# Fitting an antibody to a flavodoxin-like domain

A surface that mixes charged side chains with hydrophobic patches poses a chemical problem: a binder must cover the greasy parts while compensating any polar group it takes away from water. Here that surface belongs to a bacterial flavodoxin-like domain-containing protein, and the binder is an antibody Fv.

Target sequence: MNISIFYATKTGNSRKIAEAIGERLKVRPLDIMESPSPNGTSILVIVGGIYFGKSKKELKSFIKSLDPAKVKCAAVVTTSGEGQKRTGSSEVVKLLKRKSITVLSELNIRGKAFIFPTGHPDEADLKEAAQWSENIIKVC

Starting Fv: VH: EVQLVESGGGLVQPGGSLRLSCAASGFTETFYRDTWVRQAPGKGLEWVSVITFFGGTYYADSVKGRFTISRHNSKNTLFLQMNSLRAEDTAVYYCARYASEDNRYVWGQGTTVTVSS VL: DIQMTQSPSSLSASVGDRVTITCRASQSINFLLNWYQQKPGKAPKLLIFAASNLQTGAPSRFSGSGSGTDFTLTISSLQPEDFATYYCQQDYFIGPSTFGQGTKLEIK

The predicted pose of the binder on its target:
């Protein structure tokens, strides 16, 4: 099974989460800024933050460049400040669906609130994301 | 400037033990994957062991049960405890650190382990 | 276990030649393959990471390509300092980090 883990991060939160997922799935995650597009048929795990609408222009471009024939299914993790998330409604999920890529699920993990530390993602959050990813990719 | 320096190599008899150290300096990141790689005389590179940034440990089959990788809480020292040494463990041992926000892998210069009667 | 097979195991070339070295993985590693250069008595030096990304400070005459199971290192115009042994390394799995057996590049 070909698993690809990509992260897009401004604050390091998405990297922390991607690394925890990678440890559980036994696959190294990659920064989208330093990586080519996925090759071969993949189970795709995308980890990205929500920051006043941006950074993640590069993440959106990455998703738009995906070949749907090379992505069997996708799982999405988003990070945000407390209280601002809706599962399944992120811009990332919408773009994947528009490309006809099957989205298995979206998990929201609490991260830094704007510029202020929140103590998140903490060890429990990382464990939650790792366990979730292990379970969700089996559905593909 | 980032640097890794191995130490603790030497001559040891078969069945003996040796502890290698790898001192890390100049690193400012919080996430490290630390690896031991060895190279027997005239041979290629062989992965030996890794400790991940969450502390998971993995070993090559040839060393499982005999070698133990560990890392100080400061992340400034990596260790390889080698027990029940065999002649085929004779090699130069390198430590390497993955630092994704700097250079990808930083390597030490190696320390030589010779297992001989 | 994943196995990495390099070809050729050795080759002779002249300064100025274009040189190609290949690496095949026993199963897909996506694009998570590194290339190293090693000179006698020295630690390996990273040249290429994630199949095609040139390491900072590595000469631009080195390039990498490939994905899945088949990967290539190319030296566009061989220089005297490029005579060395080259290793590929898969970096796809969180635990094992397997190397190819090496390719020795010698002066003709």
């Amino acid at each position: 099974m070909n698993i690809s883990i990509f992260y897009a991060t401004k604050t390091g939160n998405s990297r922390k989460i991607a690394e925890a997922i990678g440890e559980r799935l036994k696959v190294r995650p990659l920064d989208i800024m330093e990586s080519p597009s996925p090759n071969g048929t993949s189970i795709l795990v995308i980890v990205g933050g929500i920051y006043f609408g941006k950074s993640k222009k590069e993440l959106k471009s990455f998703i738009k460049s995906l070949d749907p024939a090379k992505v069997k299914c996708a799982a999405v993790v988003t990070t945000s400040g407390e209280g601002q998330k809706r599962t399944g409604s992120s811009e990332v999920v919408k773009l994947l669906k528009r490309k006809s890529i099957t989205v298995l699920s979206e998990l929201n993990i609490r991260g830094k609130a704007f510029i202020f530390p929140t103590g998140h993602p903490d060890e429990a959050d990382l464990k939650e994301a790792a366990q979730w990813s292990e379970n969700i990719i089996k559905v593909c | 400037e980032v640097q890794l320096v191995e130490s603790g190599g030497g001559l040891v008899q078969p069945g003996g033990s040796l502890r290698l150290s790898c001192a890390a300096s100049g690193f400012t990141e919080t996430f490290y994957r630390d690896t031991w790689v060895r190279q027997a005389p005239g041979k290629g590179l062989e992965w030996v062991s890794v400790i991940t940034f969450f502390g998971g440990t993995y070993y090559a089959d040839s060393v499982k049960g005999r070698f133990t990788i560990s890392r100080h809480n400061s992340k400034n020292t990596l260790f390889l405890q080698m027990n029940s040494l065999r002649a085929e463990d004779t090699a130069v041992y390198y430590c390497a650190r993955y630092a994704s926000e700097d250079n990808r892998y930083v390597w030490g210069q190696g320390t030589t382990v010779t297992v001989s009667s | 276990d994943i196995q990495m097979t390099q070809s050729p195991s050795s080759l002779s070339a002249s300064v100025g030649d274009r040189v190609t070295i290949t690496c095949r993985a026993s199963q897909s590693i996506n694009f998570l393959l590194n290339w190293y250069q090693q000179k006698p008595g020295k630690a390996p030096k990273l040249l290429i990471f994630a199949a095609s990304n040139l390491q900072t400070g590595a000469p631009s005459r080195f390039s990498g390509s490939g994905s899945g199971t088949d990967f290539t290192l190319t030296i566009s115009s061989l220089q005297p300092e490029d005579f060395a042994t080259y290793y590929c390394q898969q970096d796809y799995f969180i635990g094992p980090s397997t190397f190819g057996q090496g390719t020795k590049l010698e002066i003709k």

All structures and binding effects here are inferred by computation, not measured. H: and L: mark the binder's heavy and light chains, and unprefixed residues belong to the target. Numbering is sequential along each chain. Every variant is made from, and compared with, the incumbent, the best design so far.

## H:F53T, L:N30Y and L:G95D

Q: Is the variant with H:F53T, L:N30Y and L:G95D a stronger binder than the starting design?

A: Yes, it is predicted to be far stronger, and it becomes the incumbent. The binder shifts, and H:Thr53 hydrogen-bonds to Glu23 where phenylalanine lay against Glu19. L:Tyr30 trades hydrogen bonds with Ser4 and the Asn39 backbone for hydrophobic contact with Phe6 and Leu30. L:Asp95 forms a salt bridge with Lys26, whereas glycine had no lasting partner. Each pairing makes chemical sense, but none can take the credit alone.

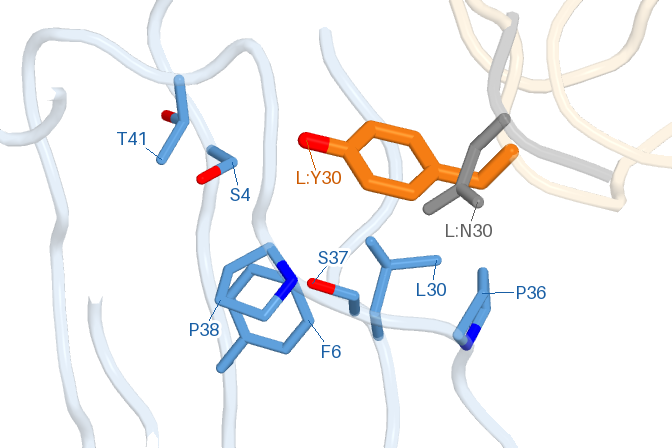
L:N30Y near Ser4, Phe6 and Leu30, with the old binder overlaid on the new pose (old side chain gray, new orange, target blue). Dashes in these pictures mark polar contacts in a single prediction; the text follows the consensus of the predictions, so the two can differ.

## H:F31Y

Q: Does H:F31Y reduce affinity for the target?

A: No, predicted affinity seems steady, and the incumbent stays. Phenylalanine rests against Arg15, Lys16 and Glu19. Tyrosine keeps only Lys16, while H:Phe54 picks up Glu19. The added hydroxyl appears to bring no net benefit.

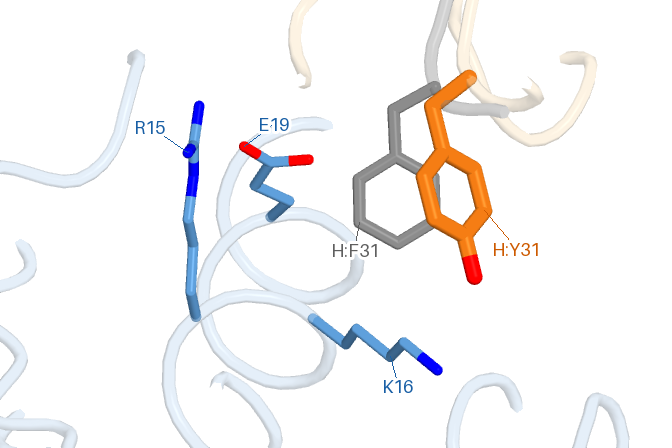
H:F31Y beside Arg15, Lys16 and Glu19.

## H:R33I

Q: Does H:R33I improve complementarity at the interface?

A: No, modelled binding worsens. H:Arg33 sits near the similarly charged Arg28, so removing it might seem helpful, yet isoleucine merely grazes Glu23. The contacts do not explain the loss, and arginine stays.

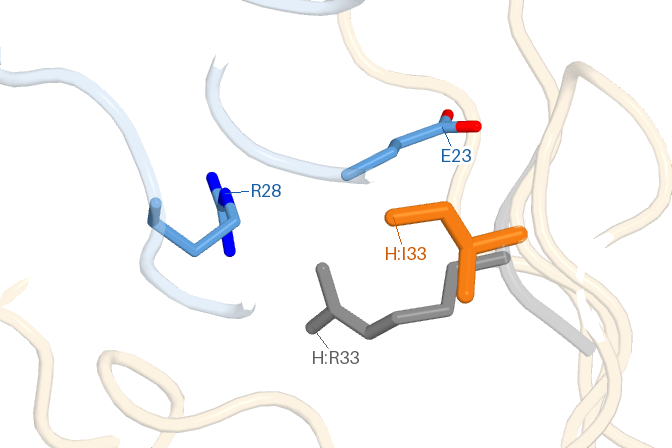
H:R33I with Glu23 and Arg28.

## H:F54N, L:L32I and L:F93L

Q: Can H:F54N, L:L32I and L:F93L be regarded as beneficial?

A: No, they are predicted to be highly detrimental and are dropped. H:Asn54 bonds to the Lys16 backbone, giving up the ring's contacts with Ala20, Glu23 and Leu126. L:Ile32 keeps Leu30 but loses Arg28, and L:Leu93 leaves Val27. The binder shifts, taking H:Thr53 from Glu23 to Glu19. Lost packing is a plausible cause, though no single mutation is isolated.

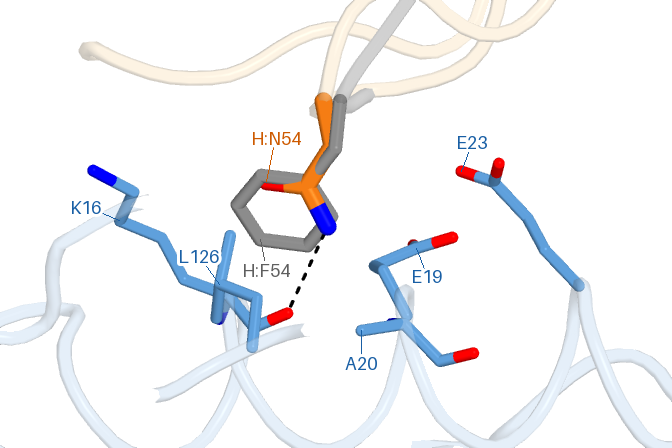
H:F54N near Lys16, Ala20, Glu23 and Leu126, with the old binder overlaid on the new pose.

## H:T53D, H:S100D and L:L32V

Q: Do H:T53D, H:S100D and L:L32V impair binding?

A: Yes, predicted binding is severely impaired, so the incumbent stands. The variant cannot be placed reliably, leaving only the old contacts to reason from. The aspartates may be repelled by Glu23 and Glu19, and the shorter valine may fail to span Arg28 and Leu30.

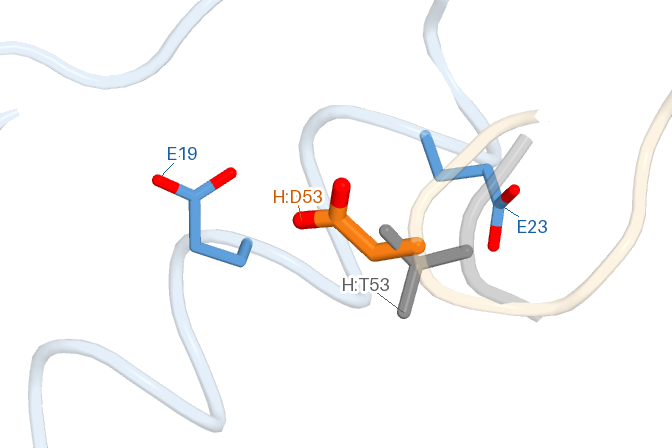
H:T53D with Glu19 and Glu23.

## H:Y98L, L:Y30W and L:Y92A

Q: Should I worry that H:Y98L, L:Y30W and L:Y92A might harm binding?

A: Yes, binding is predicted to worsen, and the variant is set aside. In a shifted complex, H:Leu98 meets Arg15, whereas tyrosine hydrogen-bonded to Arg28. L:Trp30 keeps Leu30 but swaps Phe6 for Pro36. L:Ala92 only brushes Arg28, losing tyrosine's packing and its bonds to the Ile3 and Arg28 backbones. A looser hold around Arg28 may contribute.

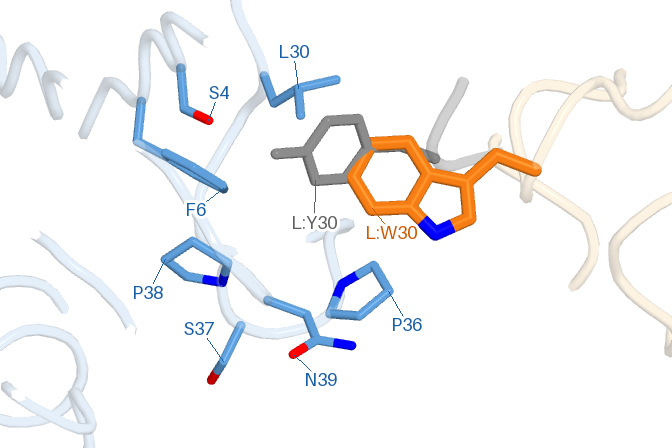
L:Y30W near Phe6, Leu30 and Pro36.

## H:Y98W, L:Y30I and L:F93A

Q: Is the variant with H:Y98W, L:Y30I and L:F93A a stronger binder than the incumbent?

A: No, it is computed to be far weaker and is discarded. Its position on the target is uncertain. Tryptophan lacks the hydroxyl that H:Tyr98 can offer Arg28, and the light chain loses rings that covered Phe6, Leu30 and Val27. Any of these could matter.

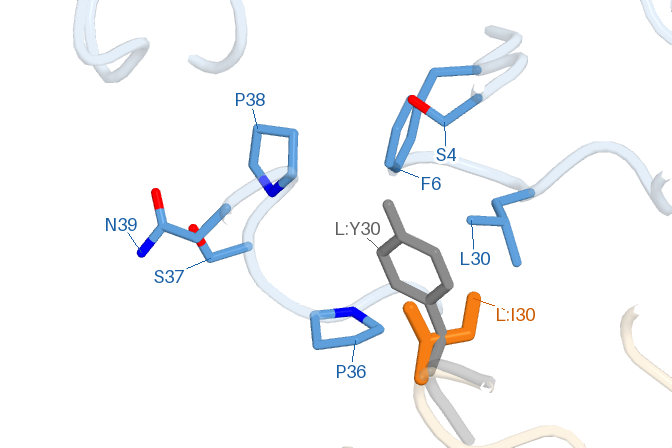
L:Y30I near Phe6 and Leu30, with the variant overlaid on the incumbent's pose.

## H:Y105D, L:Y92L and L:I94W

Q: Do H:Y105D, L:Y92L and L:I94W reduce affinity?

A: Yes, predicted affinity falls sharply, and none is kept. No dependable binding geometry emerges. In the incumbent, H:Tyr105 skims Arg28, while L:Tyr92 and L:Ile94 pair backbone to backbone with Arg28 and Lys26. Leucine cannot reproduce tyrosine's bond to Ile3, and bulky tryptophan may disturb the pairing.

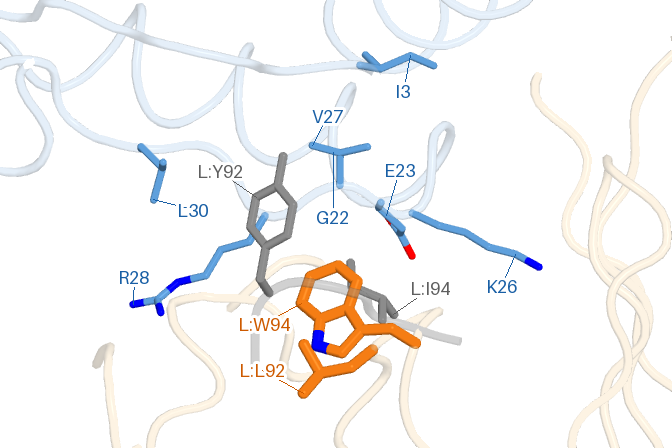
L:I94W and L:Y92L with Ile3, Lys26, Val27 and Arg28.

## H:F54Y, L:Y30L and L:Y92W

Q: Do H:F54Y, L:Y30L and L:Y92W improve complementarity?

A: No, modelled binding worsens greatly, and the incumbent remains. The new contacts are uncertain. H:Tyr54 might push a hydroxyl against Ala20 and Leu126, L:Leu30 might cover Phe6 less well, and L:Trp92 lacks the hydroxyl for reaching the Ile3 backbone.

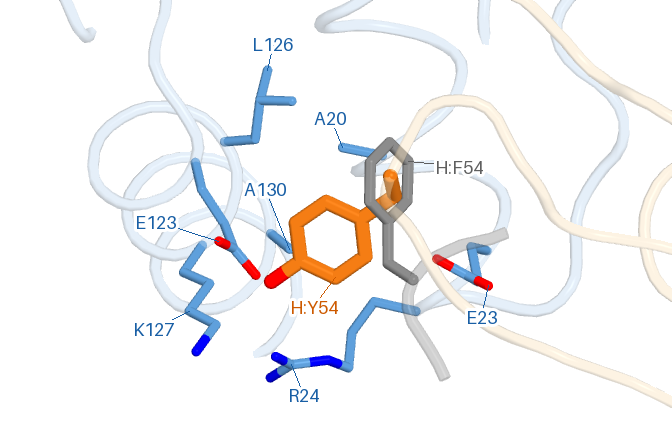
H:F54Y among Ala20, Glu23 and Leu126.

## H:S100G, L:Q27D and L:F31L

Q: Can H:S100G, L:Q27D and L:F31L be considered helpful for engaging the target?

A: No, they are expected to be very detrimental and are left behind. The variant finds no convincing placement. L:Phe31 had lain against Leu30, Glu34 and Ser35, while H:Ser100 only grazed Arg15 and Glu19, as L:Gln27 did Asn2. These contacts cannot tell us which mutation is responsible.

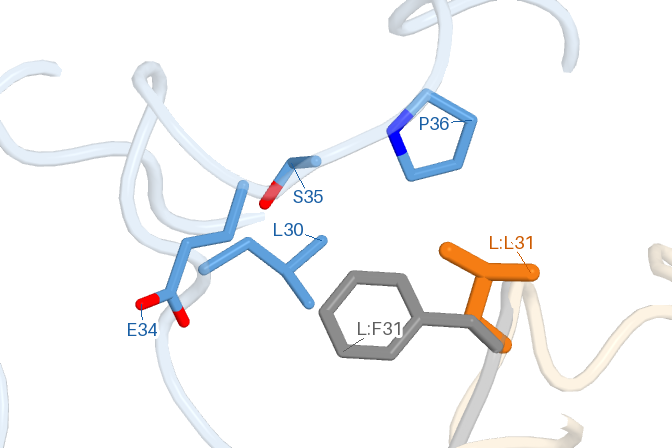
L:F31L near Leu30, Glu34 and Ser35, with the variant overlaid on the incumbent's pose.

## H:F31D, H:T53Y and L:Y92M

Q: Do H:F31D, H:T53Y and L:Y92M impair binding?

A: Yes, computed binding suffers badly, and all are rejected. Without a trustworthy complex, reasons are tentative. H:Asp31 may repel Glu19, H:Tyr53 may be too large to keep threonine's bonds to Glu23, and L:Met92 has no hydroxyl to offer Ile3.

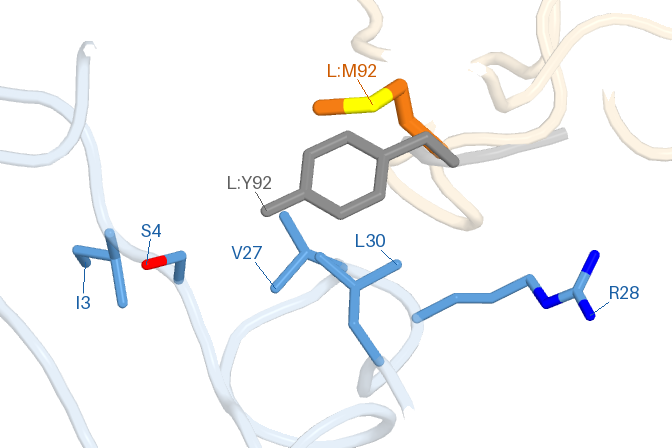
L:Y92M near Ile3, Val27 and Arg28, with the variant overlaid on the incumbent's pose.

## H:S100G

Q: I'm worried H:S100G might wreck binding. Should I be?

A: Yes, binding is predicted to become much worse, so serine stays. Its light touch on Arg15 and Glu19 disappears, and H:Thr53 loses its side-chain bond to Glu23. These changes seem small for such a penalty. Glycine's flexibility may unsettle CDR-H3, the loop that carries it.

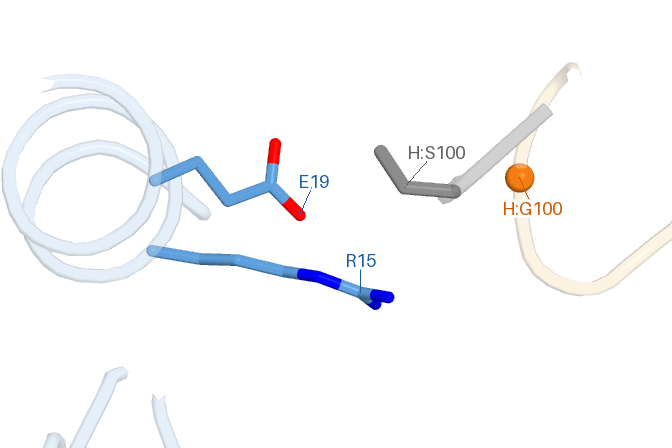
H:S100G beside Arg15 and Glu19.

## H:Y105W

Q: Is the H:Y105W variant a stronger binder than the incumbent?

A: No, it is predicted to be about equivalent and is not adopted. Tyrosine just reaches Arg28, tryptophan makes no persistent contact, and L:Phe31 slips off Glu34. These contacts seem to contribute little here.

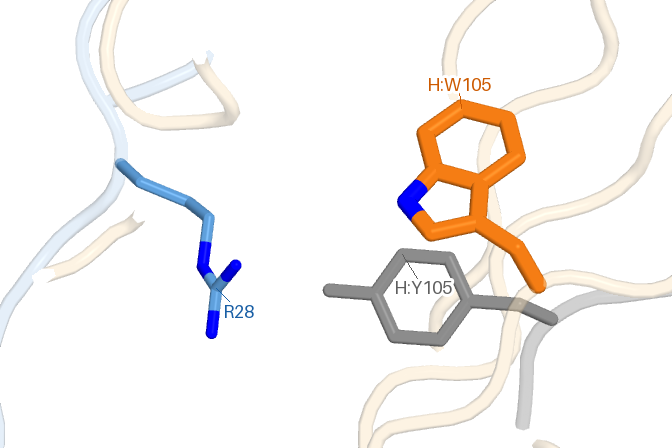
H:Y105W with Arg28.

## L:L32Y

Q: Does L:L32Y reduce affinity?

A: No, predicted affinity increases, and this variant becomes the incumbent. In CDR-L1, tyrosine preserves leucine's contacts with Arg28 and Leu30 and adds a hydrogen bond to the Pro29 backbone. Elsewhere, L:Ile94 exchanges Val27 for Glu23, H:Phe54 loses its packing against Glu23, and L:Tyr92 leaves Leu30. The gain probably comes from satisfying a backbone carbonyl while still covering the same patch.

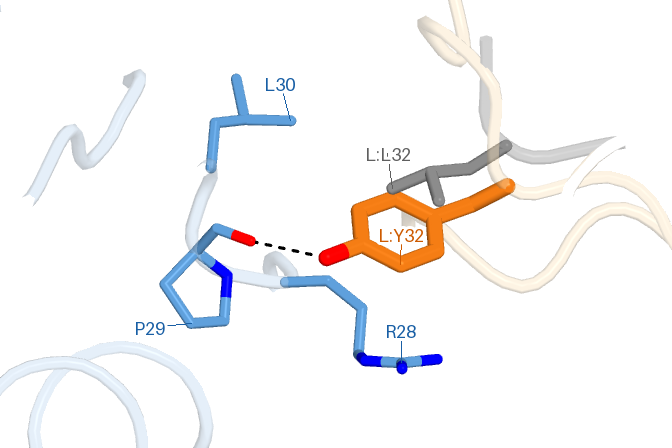
L:L32Y against Arg28, Pro29 and Leu30.

## H:E101R

Q: Does H:E101R improve complementarity?

A: No, modelled binding worsens sharply, and glutamate is retained. H:Glu101 lightly touches Arg15, whereas arginine lies against Met33 and Glu34. Backbone bonds from H:Ser100 to Arg15 and from L:Ile94 to Lys26 are lost, along with L:Asp95's packing against Lys26. Reversing the charge near Arg15 may displace the loop and strain distant contacts.

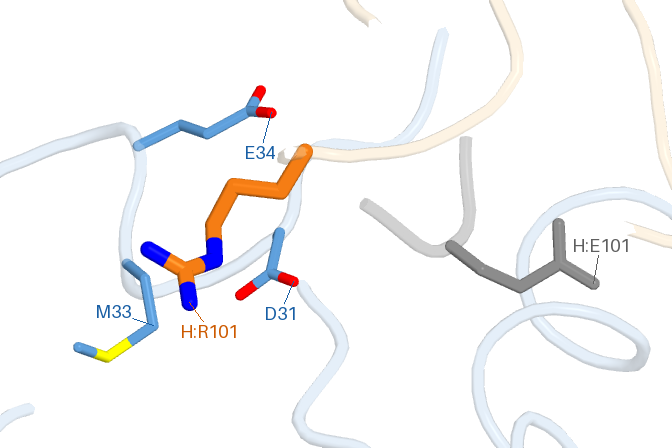
H:E101R near Asp31, Met33 and Glu34, with the old binder overlaid on the new pose.

## L:D91N

Q: Can L:D91N be regarded as beneficial?

A: No, it is predicted to be strongly detrimental, and aspartate stays. L:Asp91 in CDR-L3 holds Arg28 through a salt bridge and a backbone hydrogen bond. With asparagine the binder shifts, this residue only skims Met33 and Glu34, and L:Ile94 and L:Asp95 lose packing. Because the side chains are similar in shape, the missing charge is the likely cause.

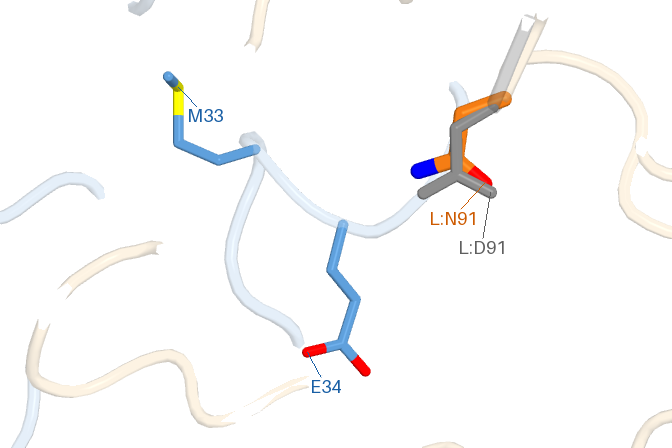
L:D91N near Met33 and Glu34, with the old binder overlaid on the new pose.

## What this target wants

The best design carries H:F53T, L:N30Y, L:L32Y and L:G95D. It is predicted to bind far better than the start, with a confidently modelled interface.

Final Fv: VH: EVQLVESGGGLVQPGGSLRLSCAASGFTETFYRDTWVRQAPGKGLEWVSVITTFGGTYYADSVKGRFTISRHNSKNTLFLQMNSLRAEDTAVYYCARYASEDNRYVWGQGTTVTVSS VL: DIQMTQSPSSLSASVGDRVTITCRASQSIYFYLNWYQQKPGKAPKLLIFAASNLQTGAPSRFSGSGSGTDFTLTISSLQPEDFATYYCQQDYFIDPSTFGQGTKLEIK

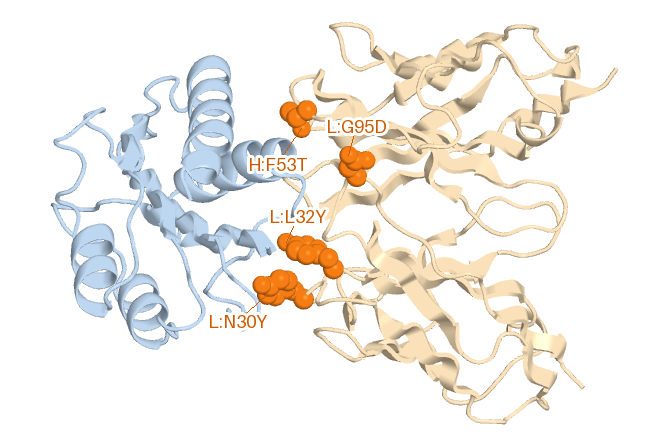
The final complex, with the target pale blue, the binder pale orange and the mutated side chains as orange spheres.

The predictions favor an interface built around Lys26 through Leu30. Arg28 calls for a negative charge at L:Asp91, accompanied by hydrogen bonding from H:Tyr98. L:Tyr92 and L:Ile94 pair with the target backbone, and L:Tyr32 supplies both packing and a bond to Pro29. A small hydroxyl side chain at H:Thr53 for Glu23, a ring at L:Tyr30 for Leu30 and an acid at L:Asp95 for Lys26 are favored as a group. Aromatics at H:Phe54, L:Phe31 and L:Phe93 cover hydrophobic patches, though their support comes only from combined mutations.

The predictions disfavor neutralizing L:Asp91, reversing the charge of H:Glu101, replacing H:Ser100 with glycine and exchanging H:Arg33 for isoleucine. Every variant that replaces L:Tyr92 also fares worse, always alongside other mutations. Aromatic swaps at H:Phe31 and H:Tyr105 appear tolerated, but sparse contact alone does not make a position safe to change.